Mutational trials of a nanobody against a DUF3892 domain-containing protein

The target was an archaeal DUF3892 domain-containing protein.

Target sequence: MAKWADYLISEVKYGKNHLIEEVKFHTDVDGVISEPKMVDRSQIAHNVKNGKTYRIIFHSLKGWKLGNLINVLRVSGDYFIRIDKNKVDRDFLGQIPEF

Starting nanobody, numbered sequentially along the chain: EVQLVESGGGLVQPGGSLRLSCAASGFTSSNFQMGWFRQAPGQEREFVAWILWSTGSAYYSDSAKGRFTISRDNAKNTVYLQMNSLKPEDTGVYFCAKSDYLTRRPDNYDSWGQGTQVTVSS

Here is the predicted structure of the unmutated complex.
């Protein structure tokens, strides 16, 4: 199991209403950060509901820099995925690259 | 500026225990890890353990696993290393360090303490 989080997000694609369409995510395989794979918004929410953790990571010349854990927040019968706990009607993963 | 001060080192017999402390100050966020490294004379610094400040999750080198425990106290801004079942090969200077990166490599730690000596000898 990954020690920094179950999944690590490096890039995001936002769609309509600034909701996540897809992310590029990685796993920690015995201390090595994997090549990225894609996952959509609903799968992220499902995994978090089932106790999995996602953490933002930033690529740099020195390697991968730690970012925030994400939260899935319920707002008026909907959910939103954010690195903060602000209950607003848009997703936000901070200042990671978009694709 | 981040400042790190280690304490708690000393001379101990094989099989003994020591608790190292690392008092830290100057943090601007909680997205970092603290690590313990050790260095024997003529050797490079060797990774011992890290702890994520935000969650308390910890990771250990093979030589530390099962014998050492890293922990932190948010209220005191302090990281600890409880070392049990000490062996002569654990002898060295122990350094506390901070990194914003997912890393076990000393090159990627940005802030370092001065170190505290641990000597395991009969």
């Amino acid at each position: 199991m990954a020690k920094w989080a179950d999944y690590l997000i490096s890039e995001v694609k936002y769609g309509k209403n600034h909701l996540i369409e897809e992310v590029k995510f990685h796993t920690d395989v015995d201390g090595v950060i994997s090549e990225p794979k894609m996952v959509d918004r609903s799968q992220i929410a499902h995994n978090v509901k089932n106790g999995k953790t996602y953490r933002i990571i930033f690529h740099s010349l020195k390697g991968w820099k730690l970012g925030n854990l994400i939260n899935v927040l319920r707002v008026s019968g909907d959910y939103f995925i954010r690195i903060d706990k602000n209950k607003v009607d848009r997703d936000f993963l901070g200042q990671i690259p978009e694709f | 500026e981040v400042q790190l001060v280690e304490s708690g080192g000393g001379l101990v017999q094989p099989g003994g225990s020591l608790r190292l402390s690392c008092a830290a100050s100057g943090f601007t966020s909680s997205n970092f890890q603290m690590g313990w490294f050790r260095q024997a004379p003529g050797q490079e610094r060797e990774f011992v353990a890290w702890i994520l400040w935000s969650t308390g999750s910890a990771y250990y080198s093979d030589s530390a696993k099962g014998r050492f425990t890293i922990s932190r106290d948010n209220a005191k801004n302090t990281v600890y290393l409880q070392m049990n079942s000490l062996k002569p090969e654990d002898t060295g200077v122990y350094f506390c360090a901070k990194s914003d990166y997912l890393t076990r490599r000393p090159d990627n730690y940005d802030s370092w303490g001065q170190g505290t000596q641990v000597t395991v000898s009969s």

All structures and binding outcomes described here were computed, and none was measured.

Trial 1 applied p.Ala58Thr + p.Asn108Val to the starting nanobody, the initial reference. Ala58 in CDR2 had no steady contact, while Asn108 in CDR3 hydrogen-bonded to the backbone of target Lys62. The variant was predicted to bind about equally well and was not kept. Thr58 grazed target Ala2 and Val108 grazed Lys62, suggesting that the hydrogen bond was dispensable.

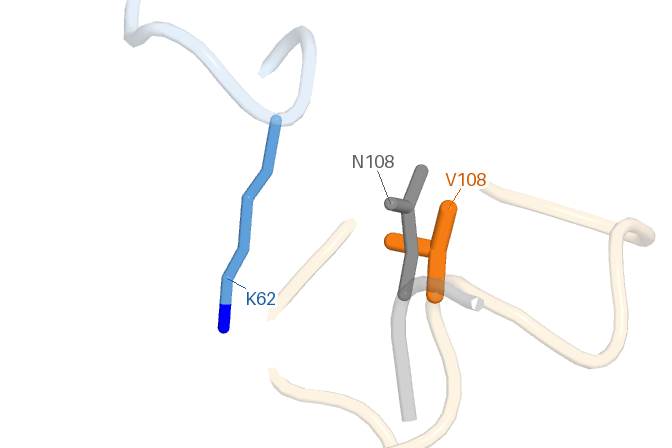
Close-up of p.Asn108Val with target Lys62, showing the old side chain in gray, the new in orange and the target in blue. Here and below, any dashes link polar atoms that lie close in one sampled model; the description keeps to bonds found in a majority of the models.

Trial 2 tested p.Phe32Met in CDR1, where the phenylalanine only brushed target Leu66. The mutant was predicted to bind far more weakly and could not be placed reliably. So slight a contact did not explain the loss, although the ring may have supported the loop's shape.

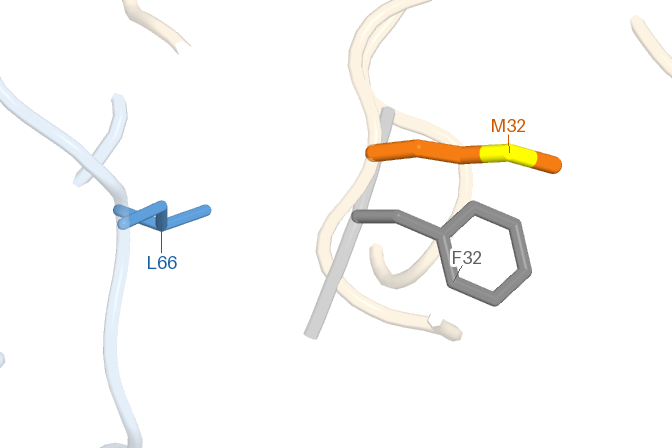
Mutation p.Phe32Met with target Leu66.

Trial 3 combined p.Tyr59Arg + p.Tyr101His + p.Asn108Val. Tyr59 in CDR2 lacked a steady partner, Tyr101 in CDR3 lay against target Lys62, Gly63, Trp64 and Lys65, and Asn108 bonded to Lys62. Predicted binding was essentially unchanged, and the reference stood. Arg59 formed a hydrogen bond to the backbone of target Ala2 and a salt bridge with target Asp28. His101 retained the tyrosine's contacts and bonded to target Ser60, and Val108 rested on Lys62. Losses, including the packing of binder Asn31 against target Asn68, may have offset these additions.

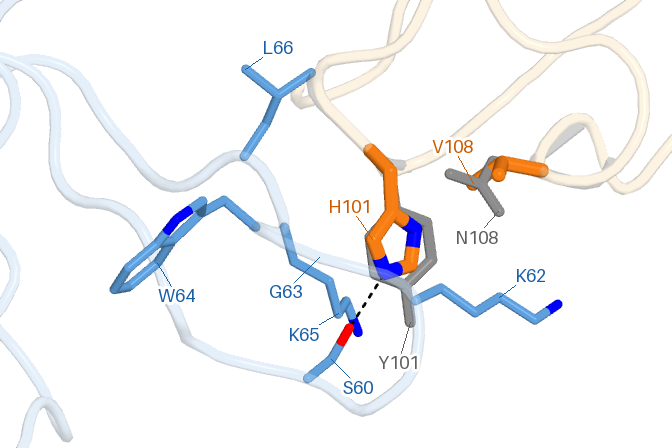
Mutations p.Tyr101His + p.Asn108Val with target Ser60 through Leu66.

In trial 4, p.Tyr101Gln replaced the ring lying along target Lys62 through Lys65. This design was predicted to bind far worse, and its position on the target was uncertain. Because histidine had been tolerated, a flat ring probably suited this stretch better than a flexible amide.

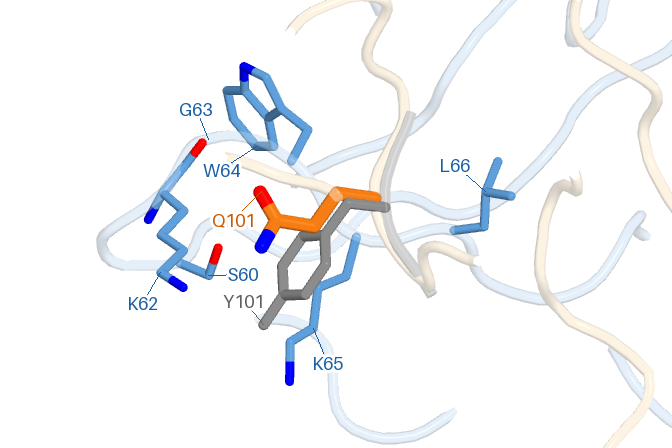
Mutation p.Tyr101Gln with target Ser60 through Leu66.

Trial 5 introduced p.Asn31Gly + p.Leu102Asp. Asn31 in CDR1 touched target Gly67 and Asn68, hydrogen-bonding to the latter. Leu102 in CDR3 sat among target Trp4, Leu8, Ile57, Trp64, Lys65 and Leu66, its backbone bonded to that of Trp64. The pair was predicted to bind much more weakly, with no dependable arrangement of the complex. Burying a charge among hydrophobic residues was a likely cost, but glycine could also have loosened CDR1.

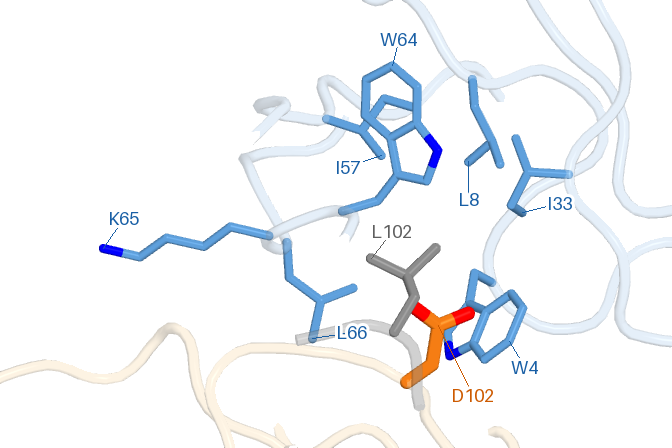
Mutation p.Leu102Asp laid onto the reference pose, with target Trp4, Leu8, Ile57, Trp64 and Leu66.

Trial 6, p.Phe32Val + p.Leu102Asn, changed the ring bordering target Leu66 and the leucine contacting target Trp4 and Trp64. The nanobody was predicted to bind far worse, and no clear binding mode emerged. A neutral amide may have been too polar for the leucine's pocket, though removing Phe32 had already been damaging by itself.

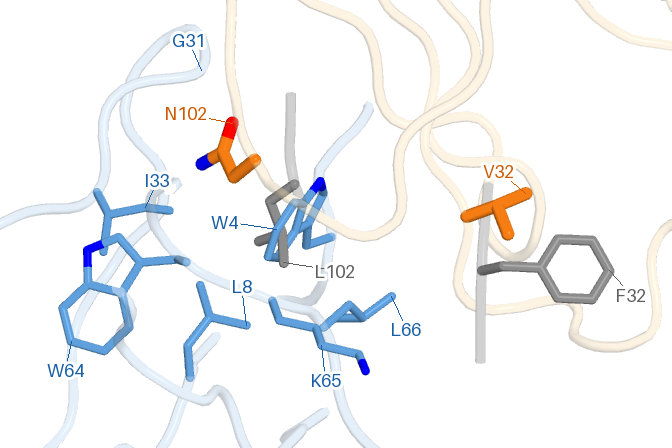
Mutations p.Phe32Val + p.Leu102Asn with target Trp4, Leu8, Trp64 and Leu66.

Trial 7 paired p.Asn31Thr + p.Asp100Glu. Asn31 bonded to target Asn68, while Asp100 in CDR3 lay against target Lys65 and shared a backbone hydrogen bond with target Leu66. The resulting design was predicted to bind much more weakly, and its contacts could not be assigned. The longer glutamate might have disturbed the backbone pairing, but the two effects were not separated.

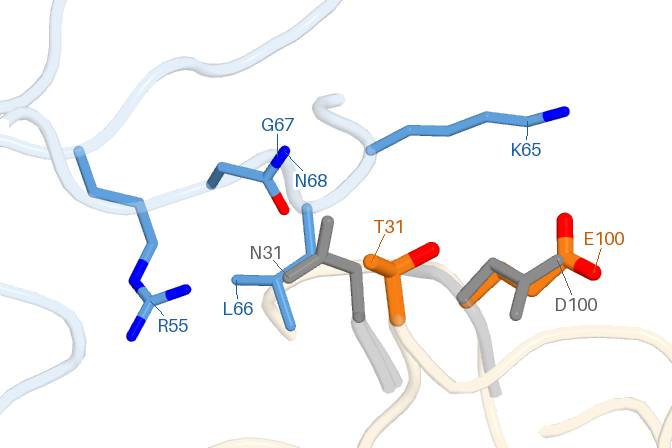
Mutations p.Asn31Thr + p.Asp100Glu with target Arg55 and Lys65 through Asn68.

In trial 8, p.Gln33Asn shortened a CDR1 side chain that hydrogen-bonded to target Trp4 and touched target Leu66. The variant was predicted to bind worse and lacked a trustworthy placement. With one methylene fewer, the amide plausibly fell short of Trp4.

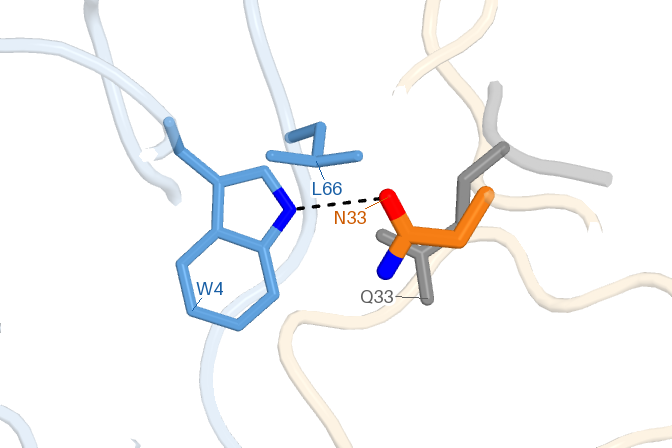
Mutation p.Gln33Asn with target Trp4 and Leu66.

Trial 9 made p.Asn108Trp at the residue bonded to the backbone of target Lys62. This mutant was predicted to bind more weakly. Trp108 lay against target Lys62 and Gly63, but binder Tyr101 lost contact with target Trp64, and binder Leu102 with target Leu8 and Ile57. The bulky indole may have shifted CDR3 out of position.

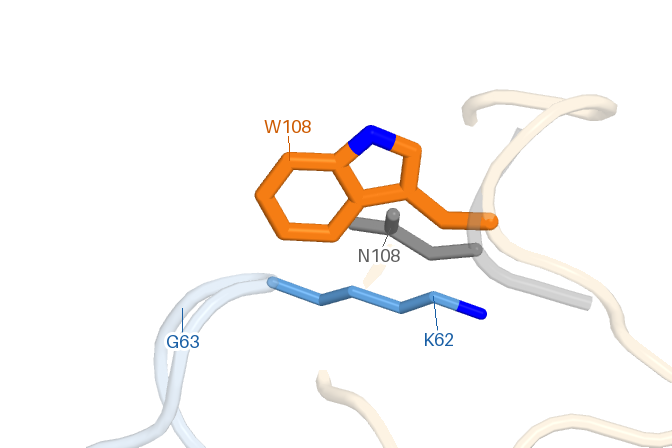
Mutation p.Asn108Trp with target Lys62 and Gly63.

Trial 10 comprised p.Ser54Asp + p.Ala58Thr + p.Tyr101His. Ser54 in CDR2 just reached target Arg55, Ala58 had no steady partner, and Tyr101 covered target Lys62 through Lys65. The combination was predicted to bind more tightly and became the reference. Asp54 formed a salt bridge with Arg55, Thr58 skimmed target Ala2, and His101 bonded to target Ser60, although binder Leu102 lost some packing. The charge pair was the likeliest reason, since the other two mutations had appeared in neutral variants, but it was never tested alone.

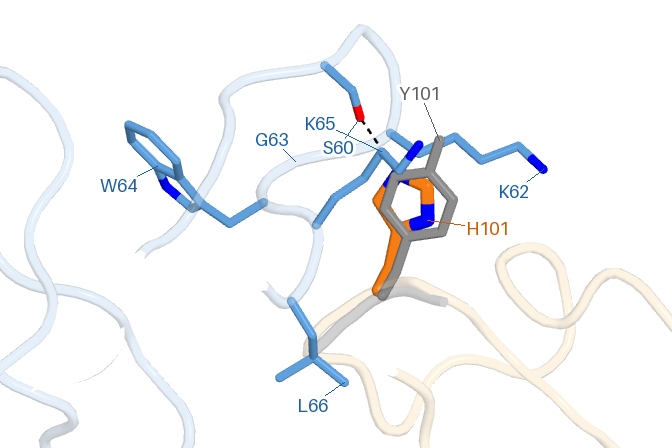
Mutation p.Tyr101His with target Ser60 through Leu66.

Trial 11 examined p.Leu52Gln in CDR2, where leucine rested against target Trp4 and Leu66. Compared with the new reference, it was predicted to bind far worse, and its orientation was unresolved. A polar amide was presumably a poor cover for these hydrophobic side chains.

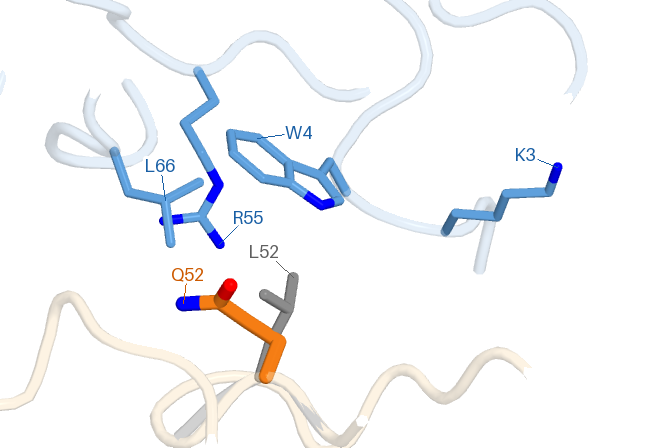
Mutation p.Leu52Gln with target Lys3, Trp4, Arg55 and Leu66.

Trial 12 tested p.Ser99Thr + p.His101Tyr in CDR3. Ser99 made no lasting contact, and His101 bonded to target Ser60 while touching Lys62, Trp64 and Lys65. The variant was predicted to bind about as tightly, so the reference was retained. Thr99 also found no steady partner, while Tyr101 kept the Ser60 bond and added target Gly63. Either ring appeared acceptable in this setting.

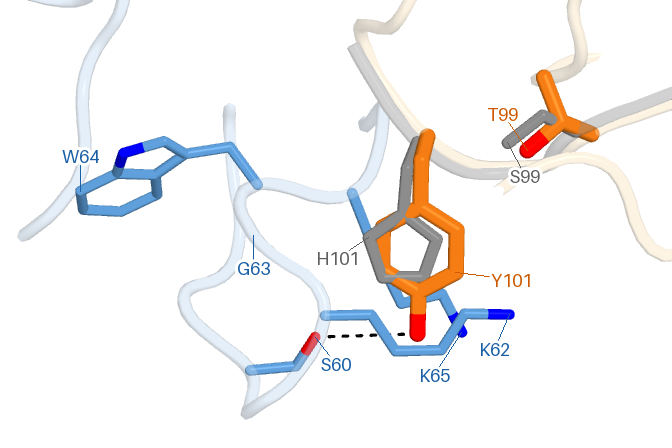
Mutations p.Ser99Thr + p.His101Tyr with target Ser60 and Lys62 through Lys65.

Trial 13 introduced p.Tyr59Arg alone, at a tyrosine that now lightly touched target Ala2. The design was predicted to bind better and was carried forward as the reference. Arg59 bonded to the Ala2 backbone and formed a salt bridge with target Asp28. Binder Gln33 also gained packing against target Leu66, and binder Leu102 against target Leu8 and Ile33. The long, positive side chain seemed suited to reaching both a backbone carbonyl and an acid. The same Arg59 contacts had brought no net gain in trial 3, so the benefit apparently depended on the accompanying residues.

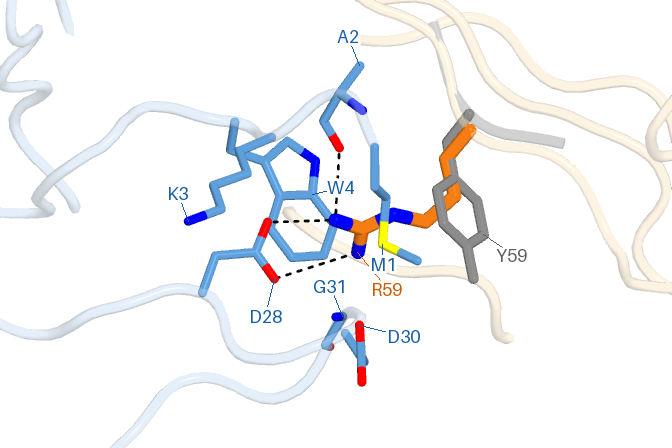
Mutation p.Tyr59Arg with target Met1 through Trp4, Asp28 and Asp30.

Trial 14 combined p.Gln33Ile + p.Thr55Ser + p.His101Tyr. Gln33 bonded to target Trp4, Thr55 in CDR2 grazed target Arg55 and Leu69, and His101 bonded to target Ser60. This variant was predicted to bind much more weakly and adopted no convincing position. Isoleucine's inability to form the Trp4 bond was a plausible cause, in keeping with trial 8, though the other mutations could have contributed.

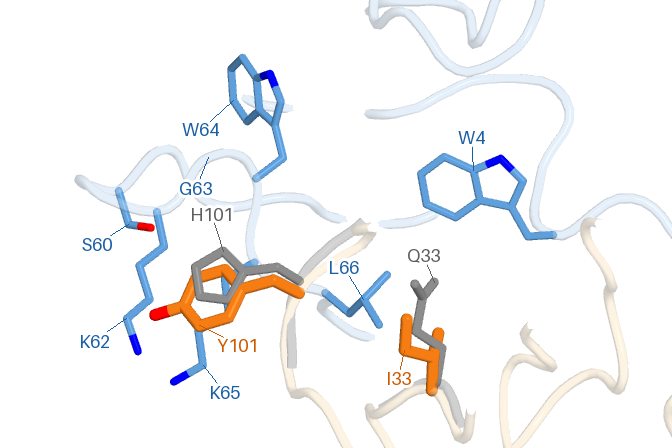
Mutations p.Gln33Ile + p.His101Tyr with target Trp4, Ser60 and Lys62 through Leu66.

Trial 15 applied p.Asn31Ile + p.Asn108Val. Asn31 lay against target Leu66 and Gly67 and bonded to target Asn68, while Asn108 bonded to the backbone of target Lys62. Predicted to bind more tightly, the double mutant became the reference. Ile31 kept the Leu66 and Gly67 contacts and Val108 leaned on Lys62, but both hydrogen bonds disappeared, as did a salt bridge from binder Asp110 to Lys62. Nonpolar packing may have outweighed polar bonds that competed with water. Neither mutation was isolated, and Val108 had previously appeared only in neutral combinations.

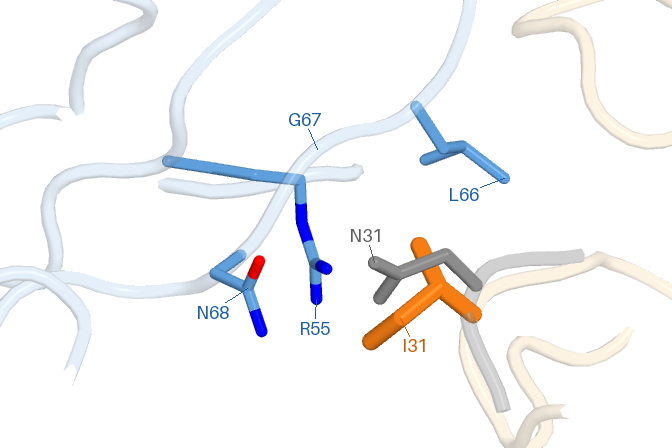
Mutation p.Asn31Ile with target Arg55, Leu66, Gly67 and Asn68.

Trial 16 consisted of p.Ser57Arg + p.Leu102Val. Ser57 in CDR2 bonded to the backbone of target Lys3, and Leu102 occupied the hydrophobic pocket around target Trp4 and Trp64. The design was predicted to bind far worse. Arg57 preserved the Lys3 bond and Val102 the backbone bond to Trp64, but valine no longer reached target Leu8, Ile57 or Lys65. An underfilled pocket was the likely explanation, although a cost from arginine was not excluded.

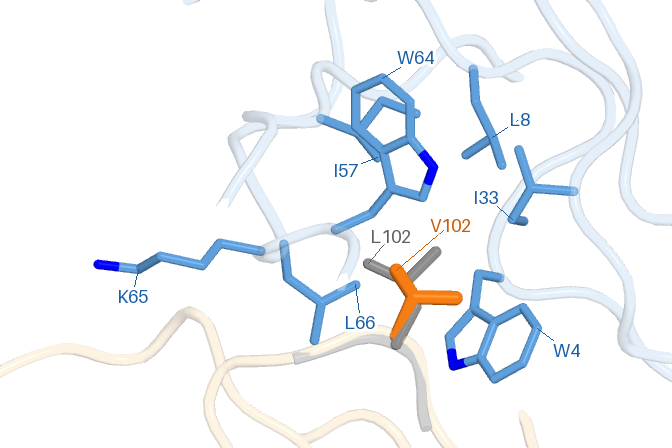
Mutation p.Leu102Val with target Trp4, Leu8, Ile33, Ile57 and Trp64 through Leu66.

In trial 17, p.Trp50His altered a CDR2 ring that rested on target Trp4. The mutant was predicted to bind far more weakly. His50 still touched Trp4, but binder Gln33 lost its hydrogen bond to that residue, and binder Leu102 lost packing against target Ile57 and Trp64. New contacts by binder Arg59 and Asp100 did not compensate. The larger indole may have held the surrounding interface in register.

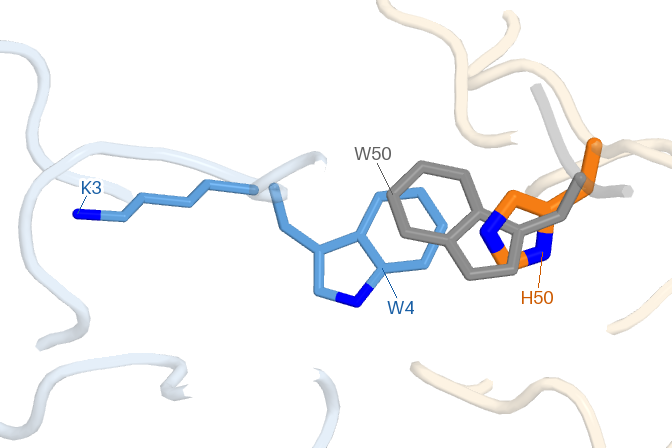
Mutation p.Trp50His with target Lys3 and Trp4.

Trial 18 tested p.Leu52Ile + p.His101Tyr. Leu52 spanned target Trp4 and Leu66, and His101 bonded to target Ser60. The pair was predicted to bind much worse and was not retained. Ile52 reached only Trp4, Tyr101 lacked the Ser60 bond, and binder Leu102 lost target Leu8, Ile33 and Ile57. Since tyrosine had been tolerated earlier, altered branching at position 52 was the more probable cause, though it was not isolated.

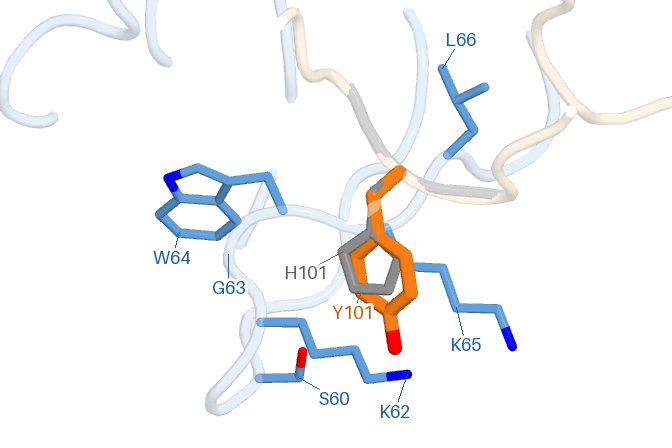
Mutation p.His101Tyr with target Ser60 and Lys62 through Leu66.

The best design overall came from trial 15 and carried p.Asn31Ile + p.Ser54Asp + p.Ala58Thr + p.Tyr59Arg + p.Tyr101His + p.Asn108Val. It was predicted to bind far more tightly than the starting nanobody, with a confidently modelled interface.

Final sequence: EVQLVESGGGLVQPGGSLRLSCAASGFTSSIFQMGWFRQAPGQEREFVAWILWDTGSTRYSDSAKGRFTISRDNAKNTVYLQMNSLKPEDTGVYFCAKSDHLTRRPDVYDSWGQGTQVTVSS

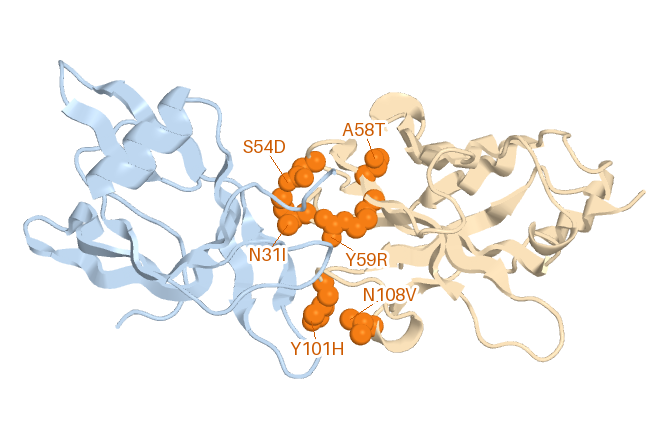
The final complex, with the target in pale blue, the binder in pale orange and side chains differing from the start as orange spheres.

The predictions favored a binder that closely covered the hydrophobic surface around target Trp4, Trp64 and Leu66. On the binder, this meant leucine at 102 and 52, tryptophan at 50, glutamine at 33 to reach Trp4, and a histidine or tyrosine ring at 101, with the backbones of residues 100 and 102 paired to the target strand. Around this core they favored complementary charges, with binder Asp54 facing target Arg55, Arg59 facing target Asp28 and Asp100 facing target Lys65, along with nonpolar Ile31 and Val108 taken together. They argued against polar, smaller or differently branched replacements in the core, against removing binder Phe32, and against a side chain as bulky as tryptophan at binder position 108.